How does a small protein hold on to a sheet where greasy side chains lie beside charged ones? The oily patches need covering, while polar groups that give up water need new partners. That is the problem posed by this site on a WYL domain-containing protein from Secundilactobacillus similis.

Target: MNAKNEVSNREVYPFRVVFKNNAWYLTGYSIERKATCSFKLTRLSDLNVEQTDHPEVTGQPWLTESTVQSTPVPQIQVRLRLAERLKYRVFEAFPKSDINQNKSGEFEVVTMVNEGDWMVTYLLSFGSGLTVLAPQSLRDQLRSEVQKILANY

Starting binder, an 88-residue minibinder: NISINELVKIYIKEMIEYLKGAKTLKELKEMAKKFTEKAIKKIKKQYEKQNGGPLSEESIRVYKLAFKISAVIAAAKFPIQKLNIKVN

Predicted complex (target, then binder):
Amino acid sequence: MNAKNEVSNREVYPFRVVFKNNAWYLTGYSIERKATCSFKLTRLSDLNVEQTDHPEVTGQPWLTESTVQSTPVPQIQVRLRLAERLKYRVFEAFPKSDINQNKSGEFEVVTMVNEGDWMVTYLLSFGSGLTVLAPQSLRDQLRSEVQKILANY
Amino acid sequence: NISINELVKIYIKEMIEYLKGAKTLKELKEMAKKFTEKAIKKIKKQYEKQNGGPLSEESIRVYKLAFKISAVIAAAKFPIQKLNIKVN
């Protein structure tokens, strides 16, 4: 969940449902924004299907995902250590070729992750069993976010 | 083991193909509802087998939304539909 808890109503012509960044999204044309948007399904509290008789009101049926400009998501290489108790999530979340398991049962993962607002939240979802080993900038970001979380308790 | 999210993707693809046989929007909605109920049951069973416990109600809600939206997209050959969504 982002930091803003406002509820808003949106009219959307749906293009597809996709699973990305460990979440399900609706991608579609937002009438009010006049642009293609993605909406995380966990954030949808209500959904109603409306039928319209007027094509000009409903947006433009010729709009498709292929006509949408998407911004490339930059990736960075990260090195992670994960506790053995996380094994199911490790093999679900990362390609097997990126995973090594040491003699103590811990996992070391060297993989590419999408850089962006969601990267720190995604890594924190692993809980205390995850340690970021590299890059240092990411270690610093996680430390900073954990200290903010701790300050609330 | 297949990830539950990959299984959901597979069932959505199967539902979309199944819905191509619908002759009316009413029939399509009925077909999608029945397909979704059966698919959710199979997904719950597979999750429980893999994890030893029940699929969370939030996950079930999200998967039901994914099926419902996909069915709306599959209905494009009928009168145009839009979604009115409440975003938190």

Every structure and outcome here is a model's prediction, and none comes from an experiment. At the start, binder helices 1 and 3 rest on the target, and a terminal strand pairs with its backbone. Each variant is compared with the baseline, the best design so far. All changes are in the binder.

## Positions 66, 83, 85 and 86

Problem: What does A66M+L83F+I85Q+K86L do? A66 grazes target W24, L83 rests on target P14 and L47, I85 sits among target V12, F39, L44 and L47, and K86 touches target V7 and D46.

Solution: The calculation disfavors it, so the baseline stays. The pose shifts. M66 and F83 add packing, but Q85 only brushes the target and L86 keeps just a backbone hydrogen bond. Putting a polar amide at an oily site is a plausible cause, though it is not tested alone.

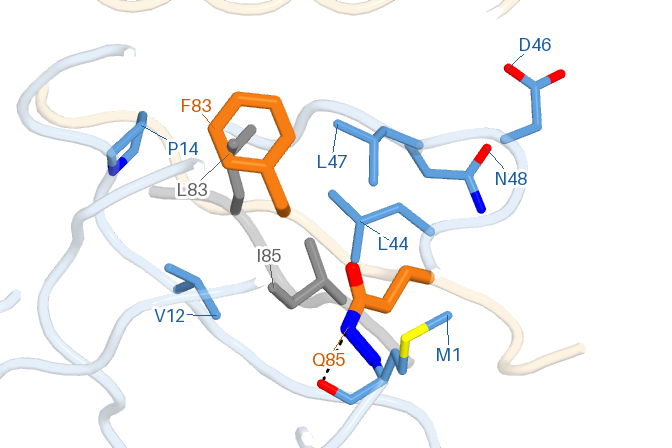
I85Q and L83F near target V12, P14, L44 and L47, with old side chains gray, new ones orange and target residues blue. Each close-up shows one of several predicted models, with close polar atoms joined by dashes; only those that persist from model to model count as bonds in the text.

## Two tyrosines

Problem: How does L65Y+S70Y fare, where L65 lies against target L47 and S70 hardly reaches target V17?

Solution: Predicted binding is about the same, and neither change is kept. Y65 hydrogen-bonds to the target backbone at S45 and D46, and Y70 at V17. Lost contacts, including that of I12 with target W24, may offset these gains.

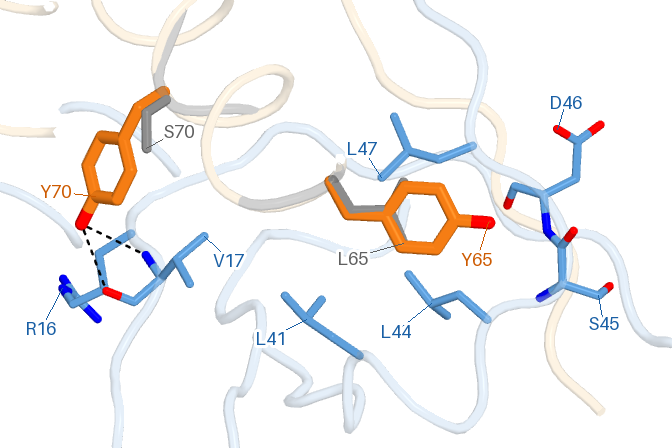
L65Y and S70Y beside target R16, V17, S45, D46 and L47.

## Beside the glutamates

Problem: K82 forms salt bridges with target E11 and E50, and N84 hydrogen-bonds to that same E50. What follows from K82H+N84I?

Solution: The pair is predicted to strengthen binding and becomes the baseline. H82 lies against target E11, Y13, E50 and T52, and I84 against target E11 and E50. Backbone pairing survives. Exposed salt bridges compete with water, so covering these side chains may be worth more than matching their charge.

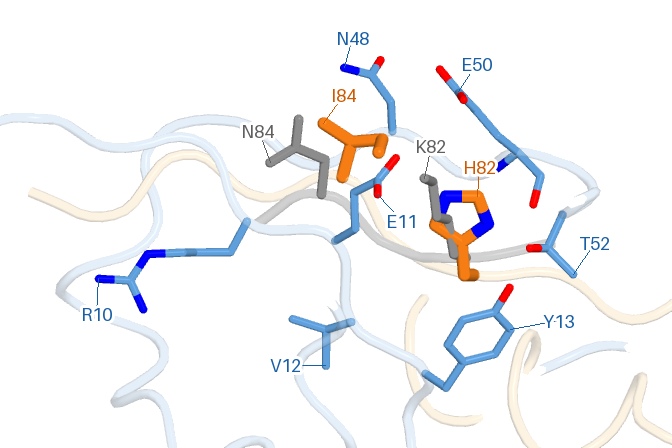
K82H and N84I with target E11, Y13, N48, E50 and T52.

## Near the strand's end

Problem: V87 touches target F39 and pairs with the backbone of target S8. What happens with V87L?

Solution: The calculation finds little difference, and valine stays. In a shifted pose, L87 pairs with target R10 and packs against target V12, F39 and L44. These were partners of I85, suggesting an exchange of roles with little net gain.

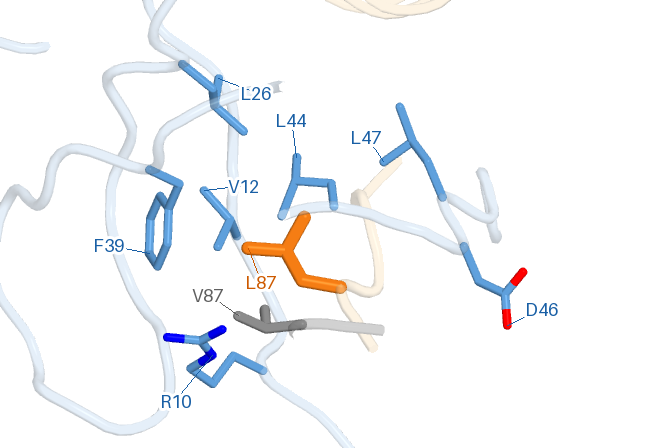
V87L among target R10, V12, F39 and L44.

## Positions 12, 65, 66 and 86

Problem: What about I12A+L65Q+A66Q+K86R? I12 contacts target W24, L65 meets target L47, A66 skims target V17, W24 and L41, and K86 bonds to the backbone of target S45 and D46.

Solution: This variant is strongly disfavored by the calculation and is dropped. It yields no reliable pose, so its contacts cannot be read. Shrinking one hydrophobic side chain while adding amides beside oily surface could plausibly undermine both helices.

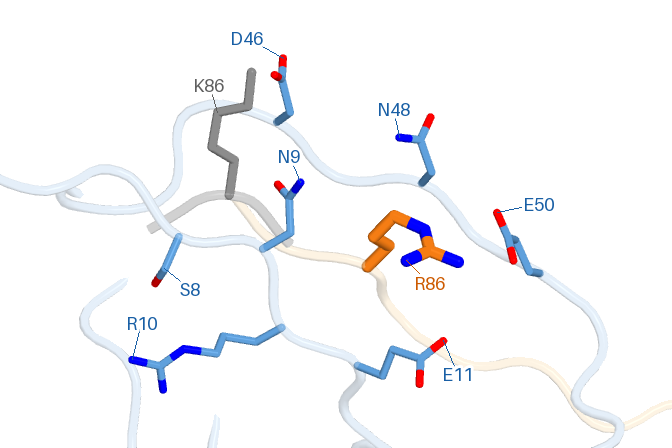
K86R near target R10, E11, D46, N48 and E50.

## The loop before the strand

Problem: P79 leans on target Q51. What is the effect of P79G?

Solution: It is favored by the calculation and joins the baseline. G79 has no lasting target contact, but the strand slides by two residues. H82 takes over backbone pairing with target T52 from I80, I84 pairs with target E50, I85 with target V12, and V87 with target R10. Glycine allows backbone angles that proline forbids, which may let the loop accommodate this alignment.

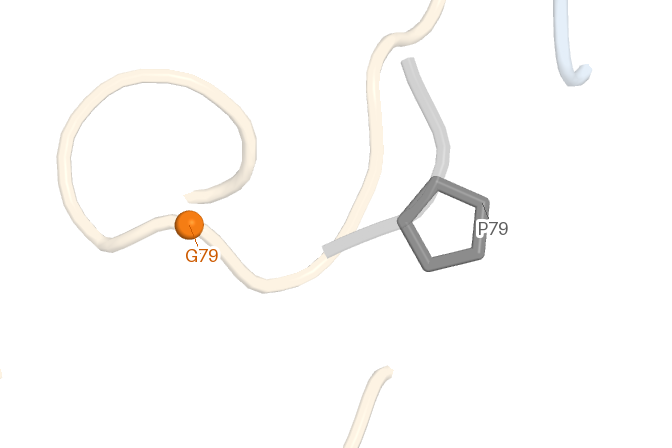
P79G, with no target residue near enough to be drawn.

## Positions 69, 83, 84 and 88

Problem: I69 covers target V17, L26 and L47, and L83 now touches target V49 and Q51. I84 contacts target E11, I31 and T52, among others, while N88 barely meets the target. How does I69V+L83N+I84Y+N88D compare?

Solution: Predicted binding hardly moves, so the baseline holds. V69 loses target L26, while Y84 gains hydrogen bonds to target T52 and H54, and these effects may cancel. N83 stays against target V49, and D88 remains peripheral.

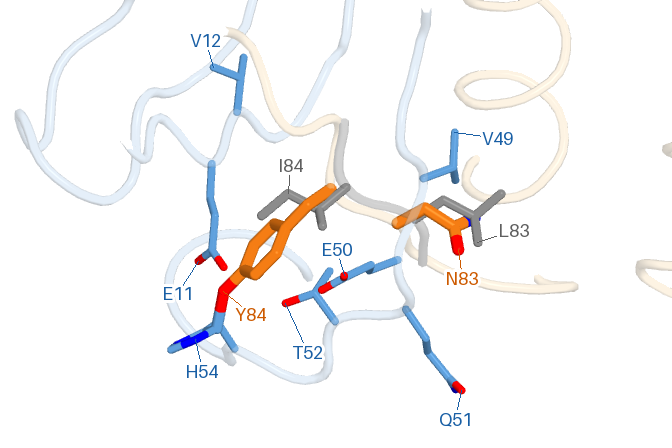
I84Y and L83N near target E11, V49, E50, T52 and H54.

## Two acidic side chains

Problem: What comes of N5D+L83E? N5 touches target F19 and hydrogen-bonds to target W24, and L83 rests on target V49 and Q51.

Solution: The calculation is indifferent, and the pair is set aside. D5 preserves both contacts, and E83 keeps leucine's partners while adding target E50. Both sites are probably exposed enough to tolerate a charge.

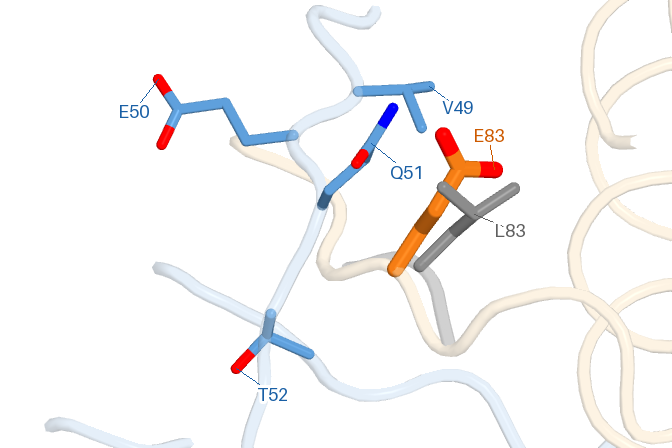
L83E beside target V49, E50, Q51 and T52.

## Two branched side chains

Problem: K68 only grazes target L47 and V49, whereas V87 packs against target R10, F39 and L44. Where does K68T+V87I lead?

Solution: It comes out level with the baseline in the calculation and is not adopted. The pose shifts, T68 has no steady partner, and I87 adds target V12. Both the loss and the gain seem too small to matter.

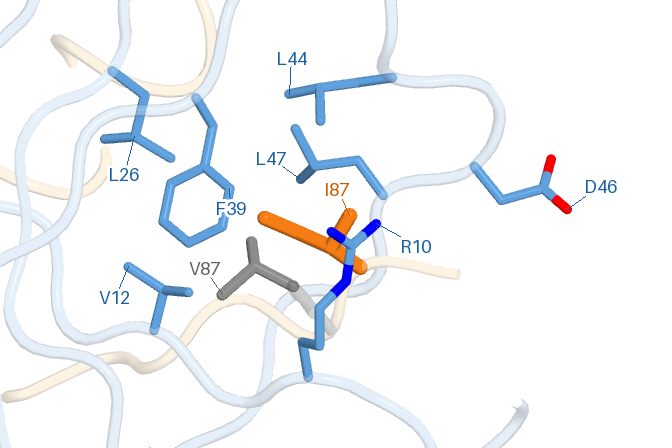
V87I with target R10, V12, F39 and L44.

## Aromatics on helix 3

Problem: What does R61Y+F78W bring? R61 hydrogen-bonds to the backbone of target T42 and L44, and F78 has no regular target contact.

Solution: No clear change in binding is predicted, and the baseline stands. Y61 keeps the bond to target L44, and W78 stays off the interface. Extra packing by L65 on target L41 and L44 may compensate for the missing bond.

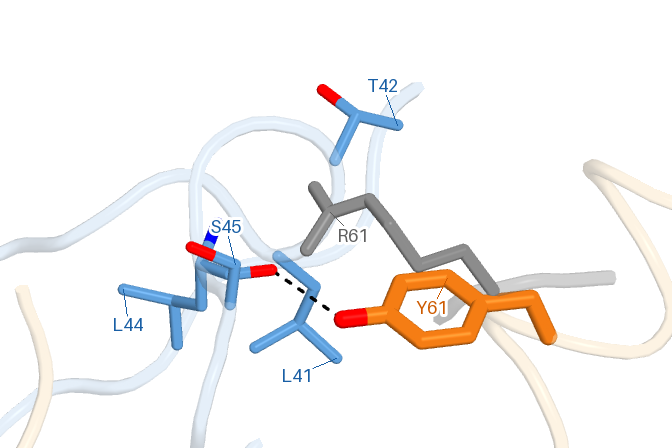
R61Y next to target L41, T42, L44 and S45.

## Position 73

Problem: I73 lies across target P14, F15 and R16. How does I73F perform?

Solution: It is predicted to weaken binding, so isoleucine stays. Of those three partners, F73 retains only target F15, and K86 loses a salt bridge to target E11. A flat, rigid ring apparently fits this stretch less well than a compact branched side chain.

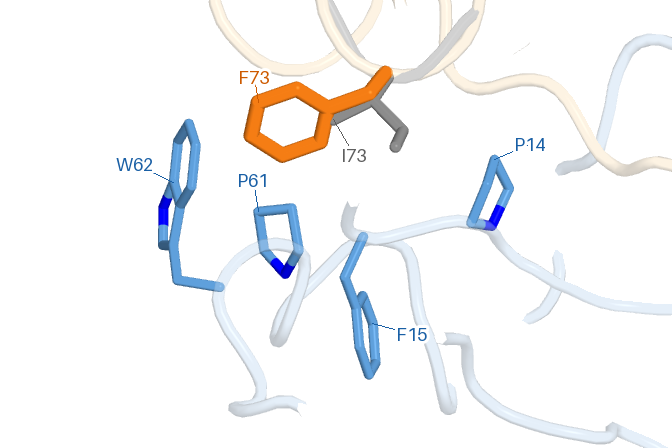
I73F near target P14, F15, P61 and W62.

## Along helix 3

Problem: What results from V62I+I69Y+V72I+K77L? V62 contacts target W24, L41 and T42, I69 covers target V17, L26 and L47, V72 meets target P14 and V49, and K77 has no steady partner.

Solution: The set is predicted to weaken binding greatly and is discarded. I62 keeps its partners and L77 reaches target W62, but Y69 retains only target L47 and I72 only target V49. L65 also loses target L47. Added bulk may prop the helix away from the sheet, although no single change can be blamed.

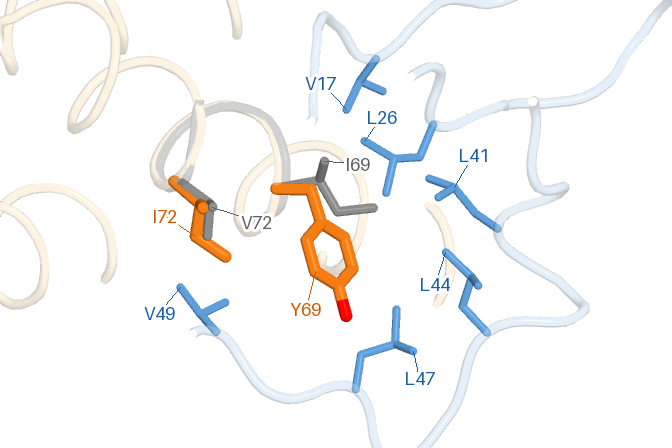
I69Y and V72I facing target V17, L26, L47 and V49.

## Helix 1 and the strand

Problem: N5 and K9 both touch target F19 and W24, L83 meets target V49 and Q51, and V87 contacts target R10, F39 and L44. What does N5D+K9I+L83E+V87I do?

Solution: The calculation favors it, and all four changes enter the baseline. D5, E83 and I87 largely preserve the old contacts. I9 packs on target W24 and V68, while I12 and K13 also reach target V68, and I16 reaches target T67. The other three changes appeared in neutral variants, which points toward K9I and a broader hydrophobic face on helix 1. The combination could also be what matters.

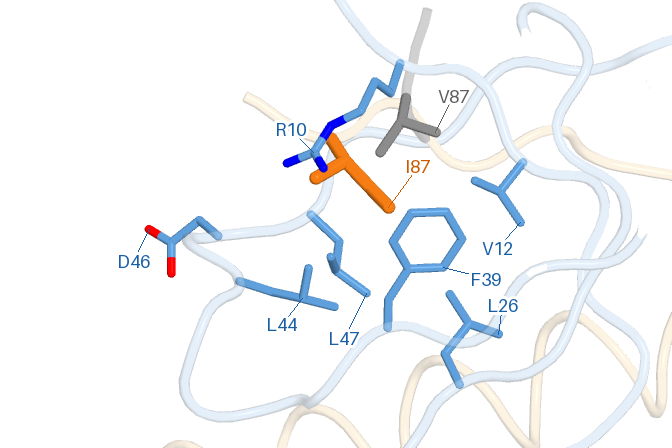
V87I beside target R10, F39, L44 and L47.

## Positions 28 and 65

Problem: L28 makes no consistent target contact, and L65 rests on target L47. How does L28S+L65M turn out?

Solution: Predicted binding is essentially unchanged, and both leucines remain. S28 stays off the interface, while M65 spreads over target L41, L44 and L47. As with tyrosine here, wider contact brings no evident benefit.

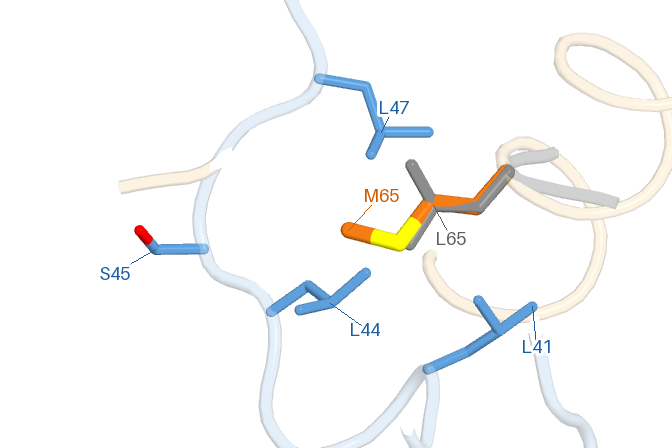
L65M against target L41, L44 and L47.

## Positions 69, 83, 85 and 87

Problem: What follows from I69M+E83Y+I85E+I87M? I69 covers target V17, L26 and L47, and E83 lies along target V49 to Q51. I85 packs on target P14 and L47, and I87 on target F39 and L44.

Solution: The calculation disfavors it heavily, leaving the baseline in place. The pose shifts. M69 still contacts target L26 and L47, but Y83, E85 and M87 have no stable partners. Burying a charge at 85 would be costly and may dislodge the strand, though the other changes could contribute.

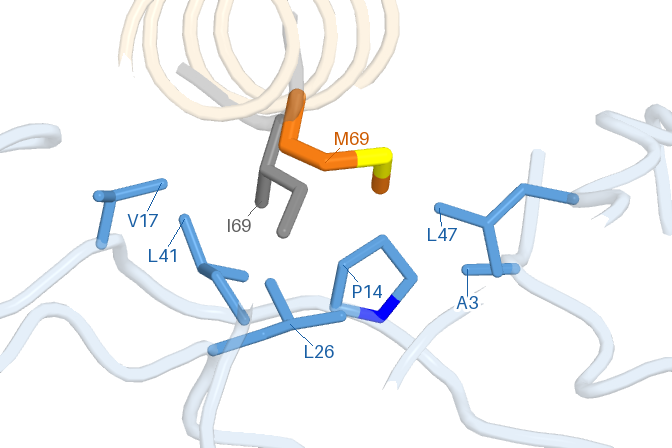
I69M near target P14, V17, L26 and L47.

## Position 50

Problem: Q50, on binder helix 2, shares a backbone hydrogen bond with target K96. What is the effect of Q50R?

Solution: The calculation rates the two about equally, and glutamine stays. R50 has no persistent target contact, suggesting that this bond contributes little.

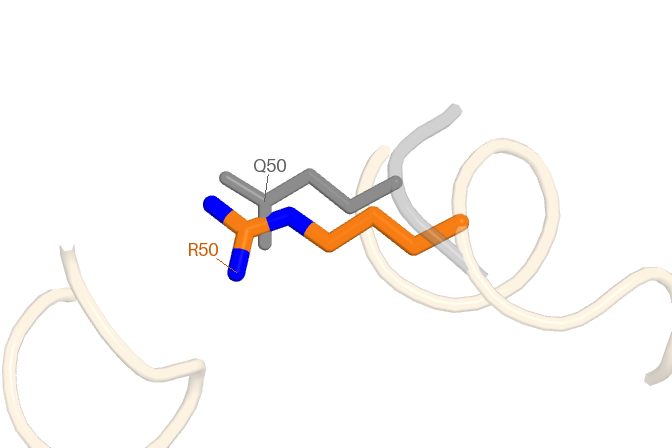
Q50R, with no target residue close enough to appear.

## What the predictions favor

The best design carries N5D+K9I+P79G+K82H+L83E+N84I+V87I. It is strongly favored over the start by the calculation, and its interface is predicted with confidence.

Final binder: NISIDELVIIYIKEMIEYLKGAKTLKELKEMAKKFTEKAIKKIKKQYEKQNGGPLSEESIRVYKLAFKISAVIAAAKFGIQHEIIKIN

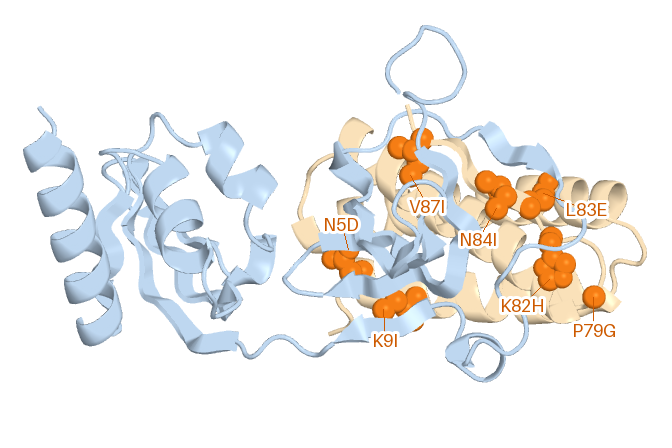
The final complex, with the target pale blue, the binder pale orange and side chains that differ from the start as orange spheres.

The predictions favor a strand that pairs with the target's backbone, preceded by a flexible glycine at 79. H82 and I84 cover target Y13 and its neighbors, while I85 and I87 present branched hydrocarbon to target P14, L47, F39 and L44. Position 83 accepts polar or acidic side chains.

On helix 3, the predictions favor compact aliphatic residues at 62, 69 and 73, with more latitude at 65. On helix 1, they favor hydrophobic residues at 9 and 12 against target W24 and V68.

The clearest thing to avoid is phenylalanine at 73. Polar residues at 85, larger ones at 66 or 69, and alanine at 12 also warrant caution, though each appears only in disfavored variants with several changes.